# Editing an antibody Fv against a DUF2007 domain protein

The target is a DUF2007 domain-containing protein from Erysipelotrichaceae.

Target sequence: MLTIFNRVVVYSTYTKENLERVKEILDKENIEYLVRTTKSEFGYDELGDAYQLYVHEKDVEEAQRFVTEVLFPKHE

Starting antibody Fv: VH: EVQLVESGAEVKKPGSSVKVSCKASGGTLNFYPISWVRQAPGQGLEWMGGILPIDGITNYAQKFQGRVTITADRSTSTVYMELSGLRSEDTAVYYCARHNVLGPANKIDLWGRGTLVTVSS VL: QSVLTQPPSASGTPGQRVTISCSGSSSNIGSDSVYWYQQLPGTAPKLLIYRDNKRPSGVPDRFSGSKSGTSASLAISGLRSEDEADYYCATWDYSLDAYVFGGGTKLTVL

Predicted structure:
Amino acid sequence: MLTIFNRVVVYSTYTKENLERVKEILDKENIEYLVRTTKSEFGYDELGDAYQLYVHEKDVEEAQRFVTEVLFPKHE
Amino acid sequence: EVQLVESGAEVKKPGSSVKVSCKASGGTLNFYPISWVRQAPGQGLEWMGGILPIDGITNYAQKFQGRVTITADRSTSTVYMELSGLRSEDTAVYYCARHNVLGPANKIDLWGRGTLVTVSS
Amino acid sequence: QSVLTQPPSASGTPGQRVTISCSGSSSNIGSDSVYWYQQLPGTAPKLLIYRDNKRPSGVPDRFSGSKSGTSASLAISGLRSEDEADYYCATWDYSLDAYVFGGGTKLTVL
């Protein structure tokens, strides 16, 4: 169970499409995650909303491997 | 280099309240969970509660529920702990502690130097 | 008293190996990672072990952690006089919805 005291950031993006792709693989692999959205504040409009994906620290290595596979697939 | 700067020592009367602040000297606390941990003279560490400043999520140890309030001012990157209904057994050093979440573990990587609060009549 | 039970004291002679136990439950040590802190006299605590058995940079490899079931252990090999300190285990407790510290162990080096 994720709390603010046992979770770590495994992926950060400004791209909702990439976030959804990562969420999809973590769902498939039954890795619990939480997404935080940091809204674009006044005067900082170029990047839009930021998305941070957290997993339990016990899952960080497995989650990082799946994130890498989604973003940099072996089928070059 | 980031340091946690806590407010100065305080002497308080029983029944009053104290509010201790914790601020980063060169960065932000807003994205890191911040714990408050106290230590009475000659005693062990006691977790009081914590906050994630960016979204205001708090957790409190049951012992302090109803007496402790932890808040954050995101614009100044400052976290506060207020303890009410003070008693002599609340005499302790009060530490703020930052949890780093940008690595393989959620670990406290930074402690304030502590704020001595003395409750005496 | 403390949700996590540690012996109040431990002792050893220089060069020996000492272990400090931390006993919890399925709602804490059995379900989440264990952390160890060292507190030298008059100072703030310092992280010694994270995620049960990992050392942060700068912590000597003579410090090691382990966990089995609902209990954790800190081992200090090659004991030195500067290891004389208080040692605390800590973890999250899902039943209490709180972070918890053990009662602490005062280590004396004879």
């Amino acid at each position: 169970m994720l709390t603010i005291f046992n979770r770590v950031v495994v992926y950060s993006t400004y791209t909702k499409e990439n976030l959804e792709r990562v969420k999809e693989i973590l769902d498939k692999e039954n890795i619990e995650y939480l997404v935080r959205t940091t809204k674009s504040e006044f005067g900082y409009d170029e990047l839009g909303d930021a998305y941070q994906l957290y997993v339990h620290e016990k899952d960080v290595e497995e989650a990082q491997r799946f994130v890498t596979e989604v973003l940099f697939p072996k089928h070059e | 280099e980031v340091q946690l700067v806590e407010s100065g020592a305080e002497v308080k009367k029983p029944g009053s309240s104290v509010k201790v602040s914790c601020k980063a000297s060169g960065g932000t606390l807003n994205f890191y969970p911040i714990s408050w941990v106290r230590q009475a003279p000659g005693q062990g560490l006691e977790w009081m509660g914590g906050i994630l400043p960016i979204d205001g999520i708090t957790n409190y140890a049951q012992k302090f529920q109803g007496r402790v309030t932890i808040t954050a001012d995101r614009s100044t990157s400052t976290v506060y702990m207020e303890l009410s209904g003070l008693r002599s057994e609340d005499t302790a050093v009060y530490y703020c502690a930052r949890h780093n979440v940008l690595g393989p573990a959620n670990k406290i990587d930074l402690w304030g130097r502590g704020t001595l609060v003395t409750v005496s009549s | 008293q403390s949700v996590l039970t540690q012996p109040p004291s431990a002792s050893g002679t220089p060069g020996q190996r000492v272990t400090i136990s931390c006993s919890g439950s399925s709602s804490n040590i059995g379900s989440d990672s264990v952390y160890w802190y060292q507190q030298l006299p008059g100072t703030a605590p310092k992280l010694l072990i994270y995620r049960d058995n990992k050392r942060p940079s700068g912590v000597p490899d003579r410090f090691s952690g382990s966990k089995s079931g609902t209990s954790a252990s800190l081992a200090i090999s090659g004991l030195r006089s500067e290891d004389e300190a208080d040692y605390y285990c800590a973890t999250w407790d899902y039943s209490l919805d709180a972070y918890v510290f053990g009662g602490g162990t005062k280590l004396t080096v004879l």

Binder residues carry H: (heavy chain) or L: (light chain), and target residues have no prefix. Numbering runs sequentially along each chain. All structures and outcomes here come from computation rather than measurement, so real binding may differ.

The site includes the target's N-terminal loop, where Ile4 and Phe5 offer hydrophobic surface to the antibody. The adjoining strand presents backbone groups at Arg7 and Val9. Nearby, helical Glu57 and Glu61 form an acidic patch facing the light chain.

## H:V101D

H:Val101, in CDR-H3, makes a backbone-to-backbone hydrogen bond with Val9. Benchmarked against the starting design, the aspartate variant ranks higher for predicted binding and becomes the best design so far.

The backbone bond, which needs no particular side chain, persists, while H:Asp55 loses its salt bridge to Arg36. These contacts do not explain the gain.

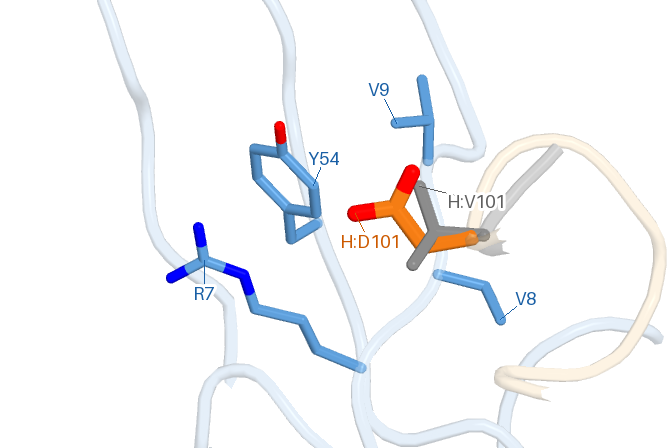
H:V101D beside Arg7, Val8, Val9 and Tyr54, with the old side chain gray, the new one orange and target residues blue. The close-ups each come from a single predicted structure, whose polar contacts are dashed; the text goes by what most predictions agree on, which may be fewer bonds.

## H:P104K, L:S31N and L:W92N

H:Pro104 in CDR-H3 grazes Val8, Glu57 and Val60. L:Ser31 in CDR-L1 has no steady target contact, and L:Trp92 in CDR-L3 packs against Thr3 and Phe5. Together, the edits bring a large improvement in predicted binding, and all are carried forward.

H:Lys104 packs against Val60, while the new asparagines only brush the target. L:Tyr99 now meets Phe5 and the Arg36 salt bridge returns, although CDR-H3 loses its bond and packing with Val9. Lysine's long, positive side chain may suit the acidic helix, but no single edit can be credited.

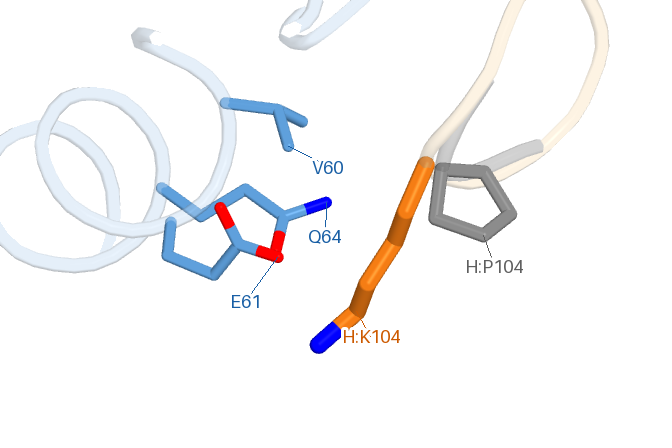
H:P104K beside Val60, Glu61 and Gln64.

## L:Y99E

L:Tyr99, in CDR-L3, packs against Phe5. What glutamate does here is reduce predicted binding, so tyrosine stays.

L:Glu99 still reaches Phe5, and H:Lys104 gains a hydrogen bond to Gln64. A carboxylate is probably a poorer neighbour for a hydrophobic ring than tyrosine is.

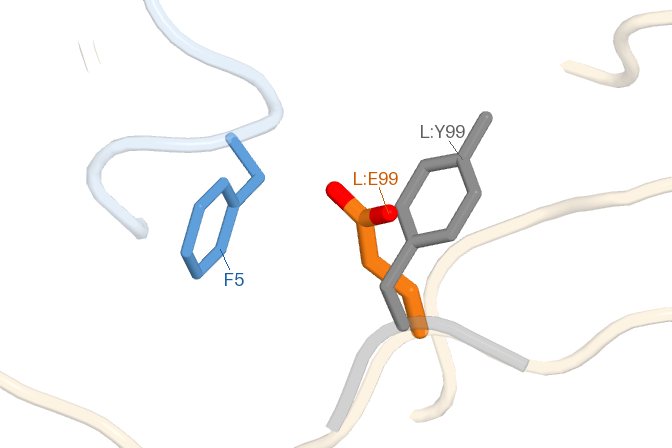
L:Y99E beside Phe5.

## H:I51Y, H:G103F and L:Y99V

H:Ile51 in CDR-H2 lightly touches Ile4, H:Gly103 in CDR-H3 skims Val8 and Val9, and L:Tyr99 rests on Phe5. The combination is expected to weaken binding greatly and is discarded.

H:Tyr51 remains marginal, H:Phe103 finds no steady contact, and L:Val99 still meets Phe5. The added rings may strain their loops, or valine may cover Phe5 less well; this variant cannot separate the causes.

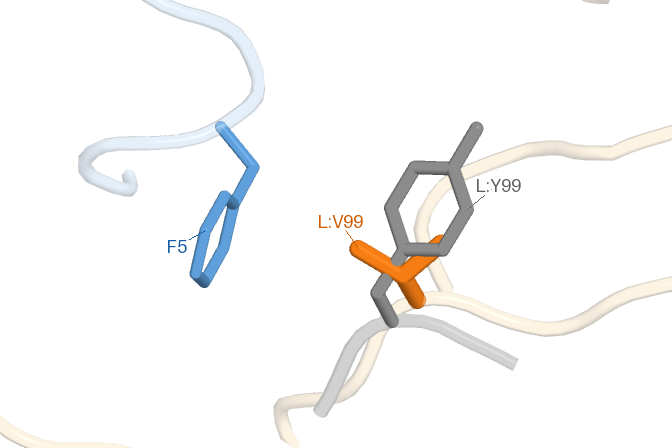
L:Y99V beside Phe5.

## L:S33Y

L:Ser33, in CDR-L1, hydrogen-bonds to Glu57. Against the best design so far, the tyrosine variant ranks far lower for predicted binding, and serine is retained.

The variant has no reliable modelled pose, so its contacts cannot be read. Plausibly, a large ring does not fit where serine's short hydroxyl side chain reaches the glutamate.

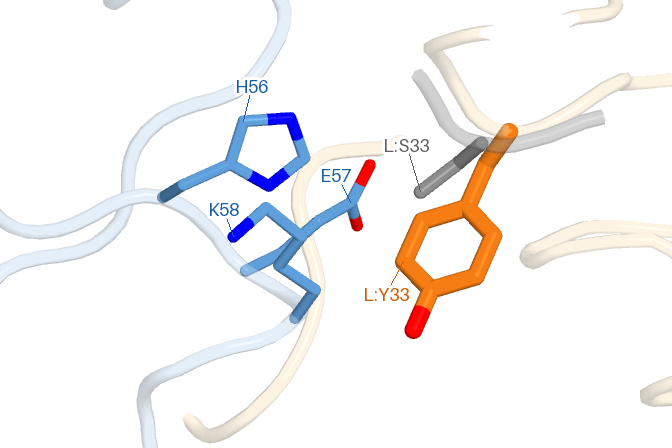
L:S33Y with His56, Glu57 and Lys58.

## H:P33Y

H:Pro33, in CDR-H1, packs against Ile4 and Phe5. Introduced into this binder, tyrosine is a predicted improvement for binding and joins the best design so far.

H:Tyr33 contacts the same residues, probably covering them more fully with its broad ring. Ile4 loses its packing with H:Leu52 and H:Ile57, but H:Ile54 gains Thr38, and CDR-H3 recovers its backbone bond and packing with Val9.

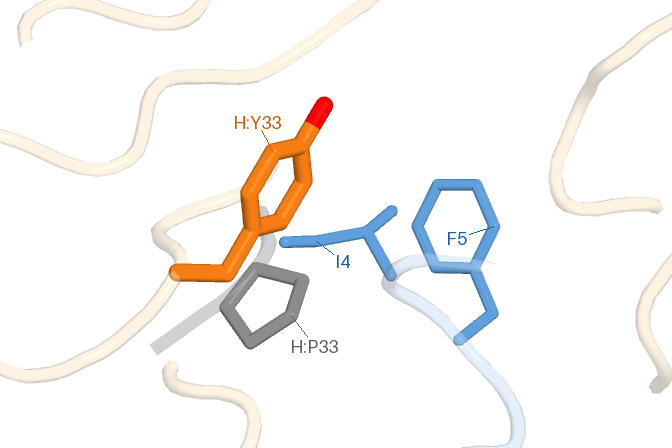
H:P33Y beside Ile4 and Phe5.

## L:Y99F

This edit removes only the hydroxyl from L:Tyr99, which lies against Phe5. Its effect is to reduce predicted binding, and it is dropped.

The ring still packs against Phe5, and L:Tyr35 gains a bond to that residue's backbone. However, H:Ile54 leaves Thr38, L:Tyr35 stops packing against Glu57, and L:Asn92 loses a hydrogen bond to Thr3. An aromatic ring alone seems insufficient; the hydroxyl may help position the surrounding loops.

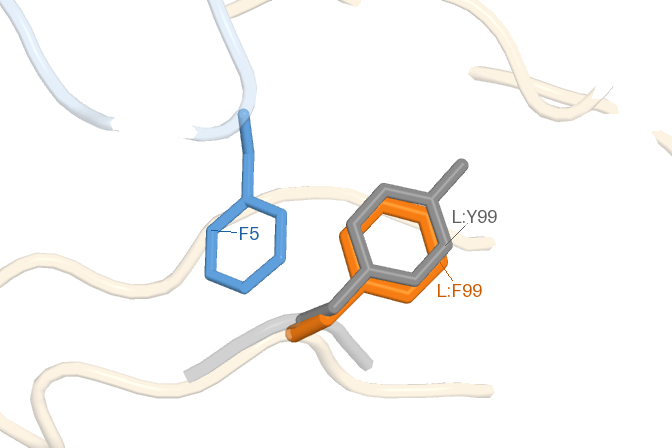
L:Y99F beside Phe5.

## H:I54D

H:Ile54, in CDR-H2, packs against Thr38 and Phe42. Aspartate is expected to leave binding about as it is, and isoleucine is kept.

H:Asp54 gives up that packing and sits near the like charge of Glu41. Both changes look unfavorable, so their lack of effect suggests that this position contributes little.

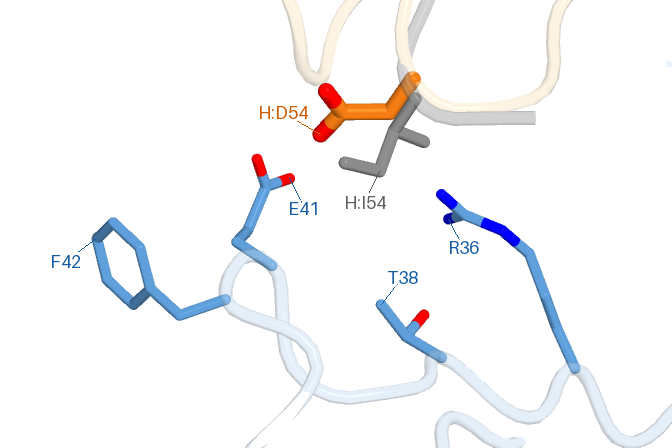
H:I54D among Arg36, Thr38, Glu41 and Phe42.

## L:Y99R

Arginine replaces the L:Tyr99 ring that contacts Phe5. This variant ranks below the best design so far for predicted binding and is set aside.

L:Arg99 packs against Phe5, but the contacts with Thr38, Glu57 and Thr3 that phenylalanine lost disappear again. With either charge disfavored, the position seems to depend on tyrosine's particular fit.

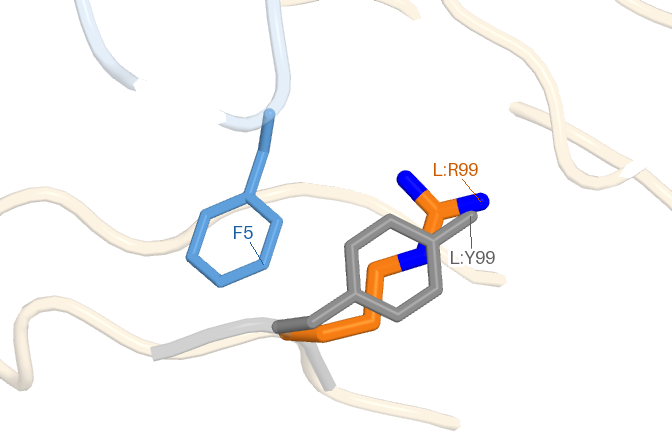
L:Y99R beside Phe5.

## L:R51N

L:Arg51, in CDR-L2, packs against Glu57, hydrogen-bonds to its backbone and forms a salt bridge with Glu61. Asparagine is a large setback for predicted binding, so arginine remains.

L:Asn51 hardly reaches Glu57, and contacts elsewhere with Thr38, Glu57 and Thr3 lapse. A short, neutral amide probably lacks both the reach and the charge to engage this acidic patch.

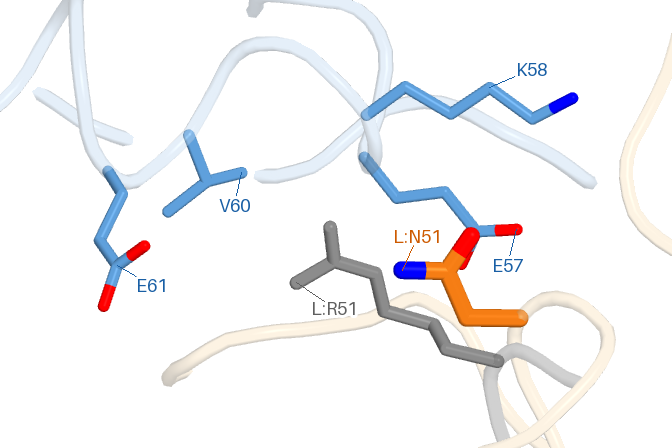
L:R51N with Glu57, Lys58, Val60 and Glu61.

## H:Y33F

H:Tyr33 lies against Ile4 and Phe5. Removing its hydroxyl leaves predicted binding essentially as it was, and the best design so far keeps tyrosine.

H:Phe33 holds the same contacts, and H:Leu52 returns to Ile4. Here, unlike at L:Tyr99, the ring alone appears to suffice.

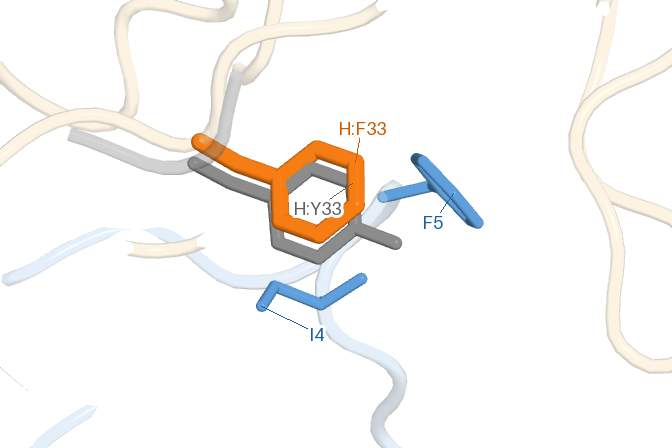
H:Y33F beside Ile4 and Phe5.

## L:Y99H

Histidine puts a smaller, polar ring in place of L:Tyr99, next to Phe5. It is expected to weaken binding and is not adopted.

L:His99 only grazes Phe5, and H:His99 also stops packing there. Hydrogen bonds from L:Asp32 to His56 and from L:Tyr35 to Glu57 vanish, though H:Leu52 and H:Asn106 gain contacts. Again, tyrosine's combination of size and hydroxyl seems hard to replace.

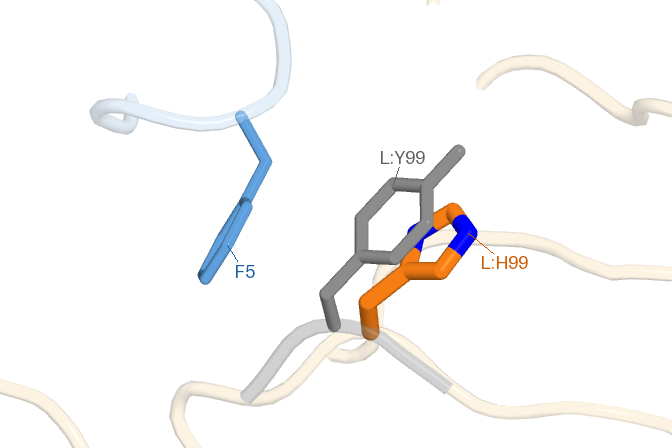
L:Y99H with Phe5.

## L:N31G

L:Asn31, in CDR-L1, just brushes His56. The glycine variant ranks about level with the best design so far for predicted binding, and asparagine stays.

L:Gly31 is similarly peripheral, suggesting that the side chain adds little here.

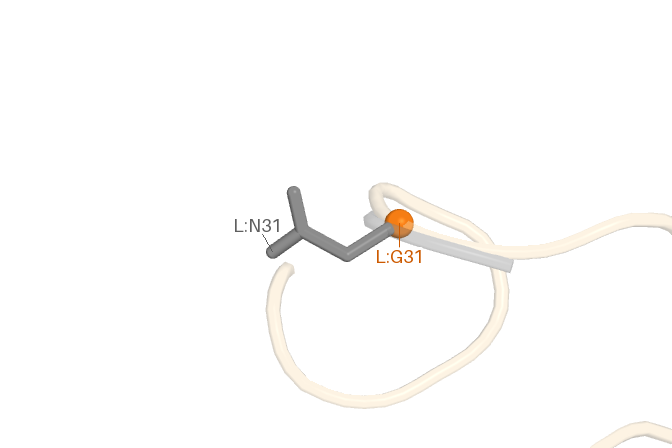
L:N31G, with no target residue close enough to be drawn.

## H:Y33Q, H:L52A and L:D32I

H:Tyr33 packs against Ile4 and Phe5, while H:Leu52 in CDR-H2 lightly touches Ile4 and Arg7. L:Asp32 in CDR-L1 hydrogen-bonds to Asn6 and His56. Introduced together, the edits are a major setback for predicted binding, and none is kept.

H:Gln33 retains both contacts, H:Ala52 meets Ile4, and L:Ile32 lies against His56, Glu57 and Lys58. Other packing forms around Ile4 and Phe5, but the aspartate's hydrogen bonds are gone, and H:Asn106 loses contacts with Asn6 and Glu57. Losing this polar network, the aromatic ring, or both could account for the decline.

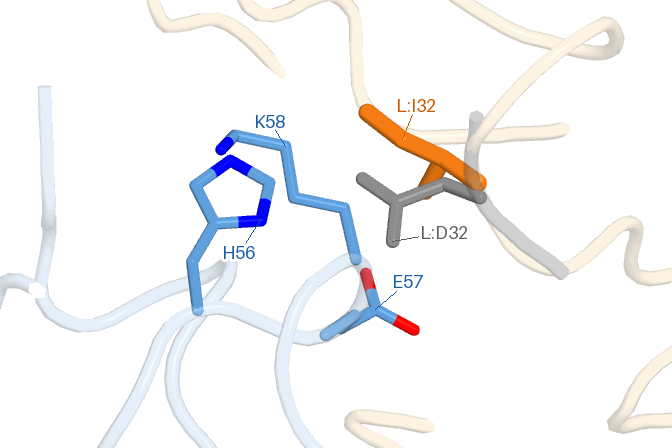
L:D32I with His56, Glu57 and Lys58, the old binder laid onto the new pose.

## L:S33R

Arginine replaces L:Ser33, a hydrogen-bond partner of Glu57. What it does is sharply reduce predicted binding, so serine stays.

L:Arg33 packs against Glu57 and Lys58 without the hydrogen bond, and L:Tyr35 loses its packing with Glu57. As with tyrosine, bulk is the likely problem, even with a charge complementary to glutamate.

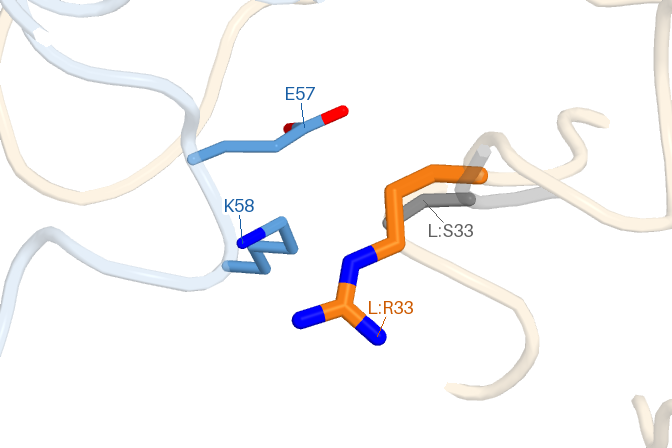
L:S33R beside Glu57 and Lys58.

## What the target wants

The overall best design carries H:P33Y, H:V101D, H:P104K, L:S31N and L:W92N. Its interface is modelled with confidence, and its predicted binding is far better than that of the start.

Final sequence: VH: EVQLVESGAEVKKPGSSVKVSCKASGGTLNFYYISWVRQAPGQGLEWMGGILPIDGITNYAQKFQGRVTITADRSTSTVYMELSGLRSEDTAVYYCARHNDLGKANKIDLWGRGTLVTVSS VL: QSVLTQPPSASGTPGQRVTISCSGSSSNIGNDSVYWYQQLPGTAPKLLIYRDNKRPSGVPDRFSGSKSGTSASLAISGLRSEDEADYYCATNDYSLDAYVFGGGTKLTVL

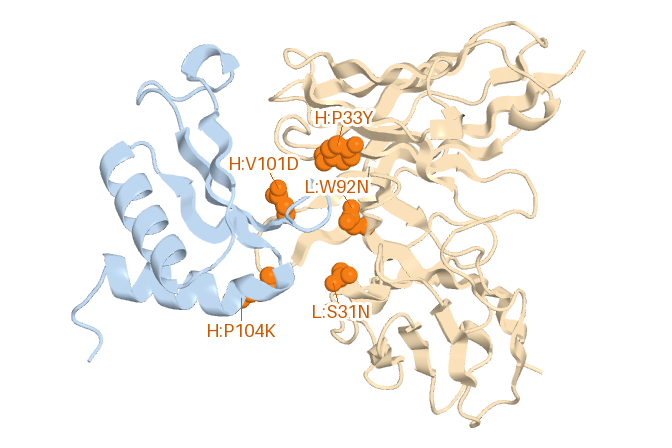
The final complex, with the target pale blue, the binder pale orange and side chains that differ from the start as orange spheres.

Around Ile4 and Phe5, the predictions favor aromatic packing: tyrosine or phenylalanine at H:33, and specifically tyrosine at L:99, alongside the untested H:Trp47 and H:His99. At Glu57 and Glu61, they favor a long, positive arginine at L:51 and a small serine at L:33.

Aspartate is preferred to valine at H:101, for unclear reasons. H:Lys104 and L:Asn92 belong to a favorable combination but are not tested separately. The polar network of L:Asp32 and H:Asn106 looks worth preserving, whereas H:54 and L:31 tolerate the edits tried.

The predictions argue against bulk at L:33, a short neutral residue at L:51, and replacing L:Tyr99, even with a side chain that still touches Phe5.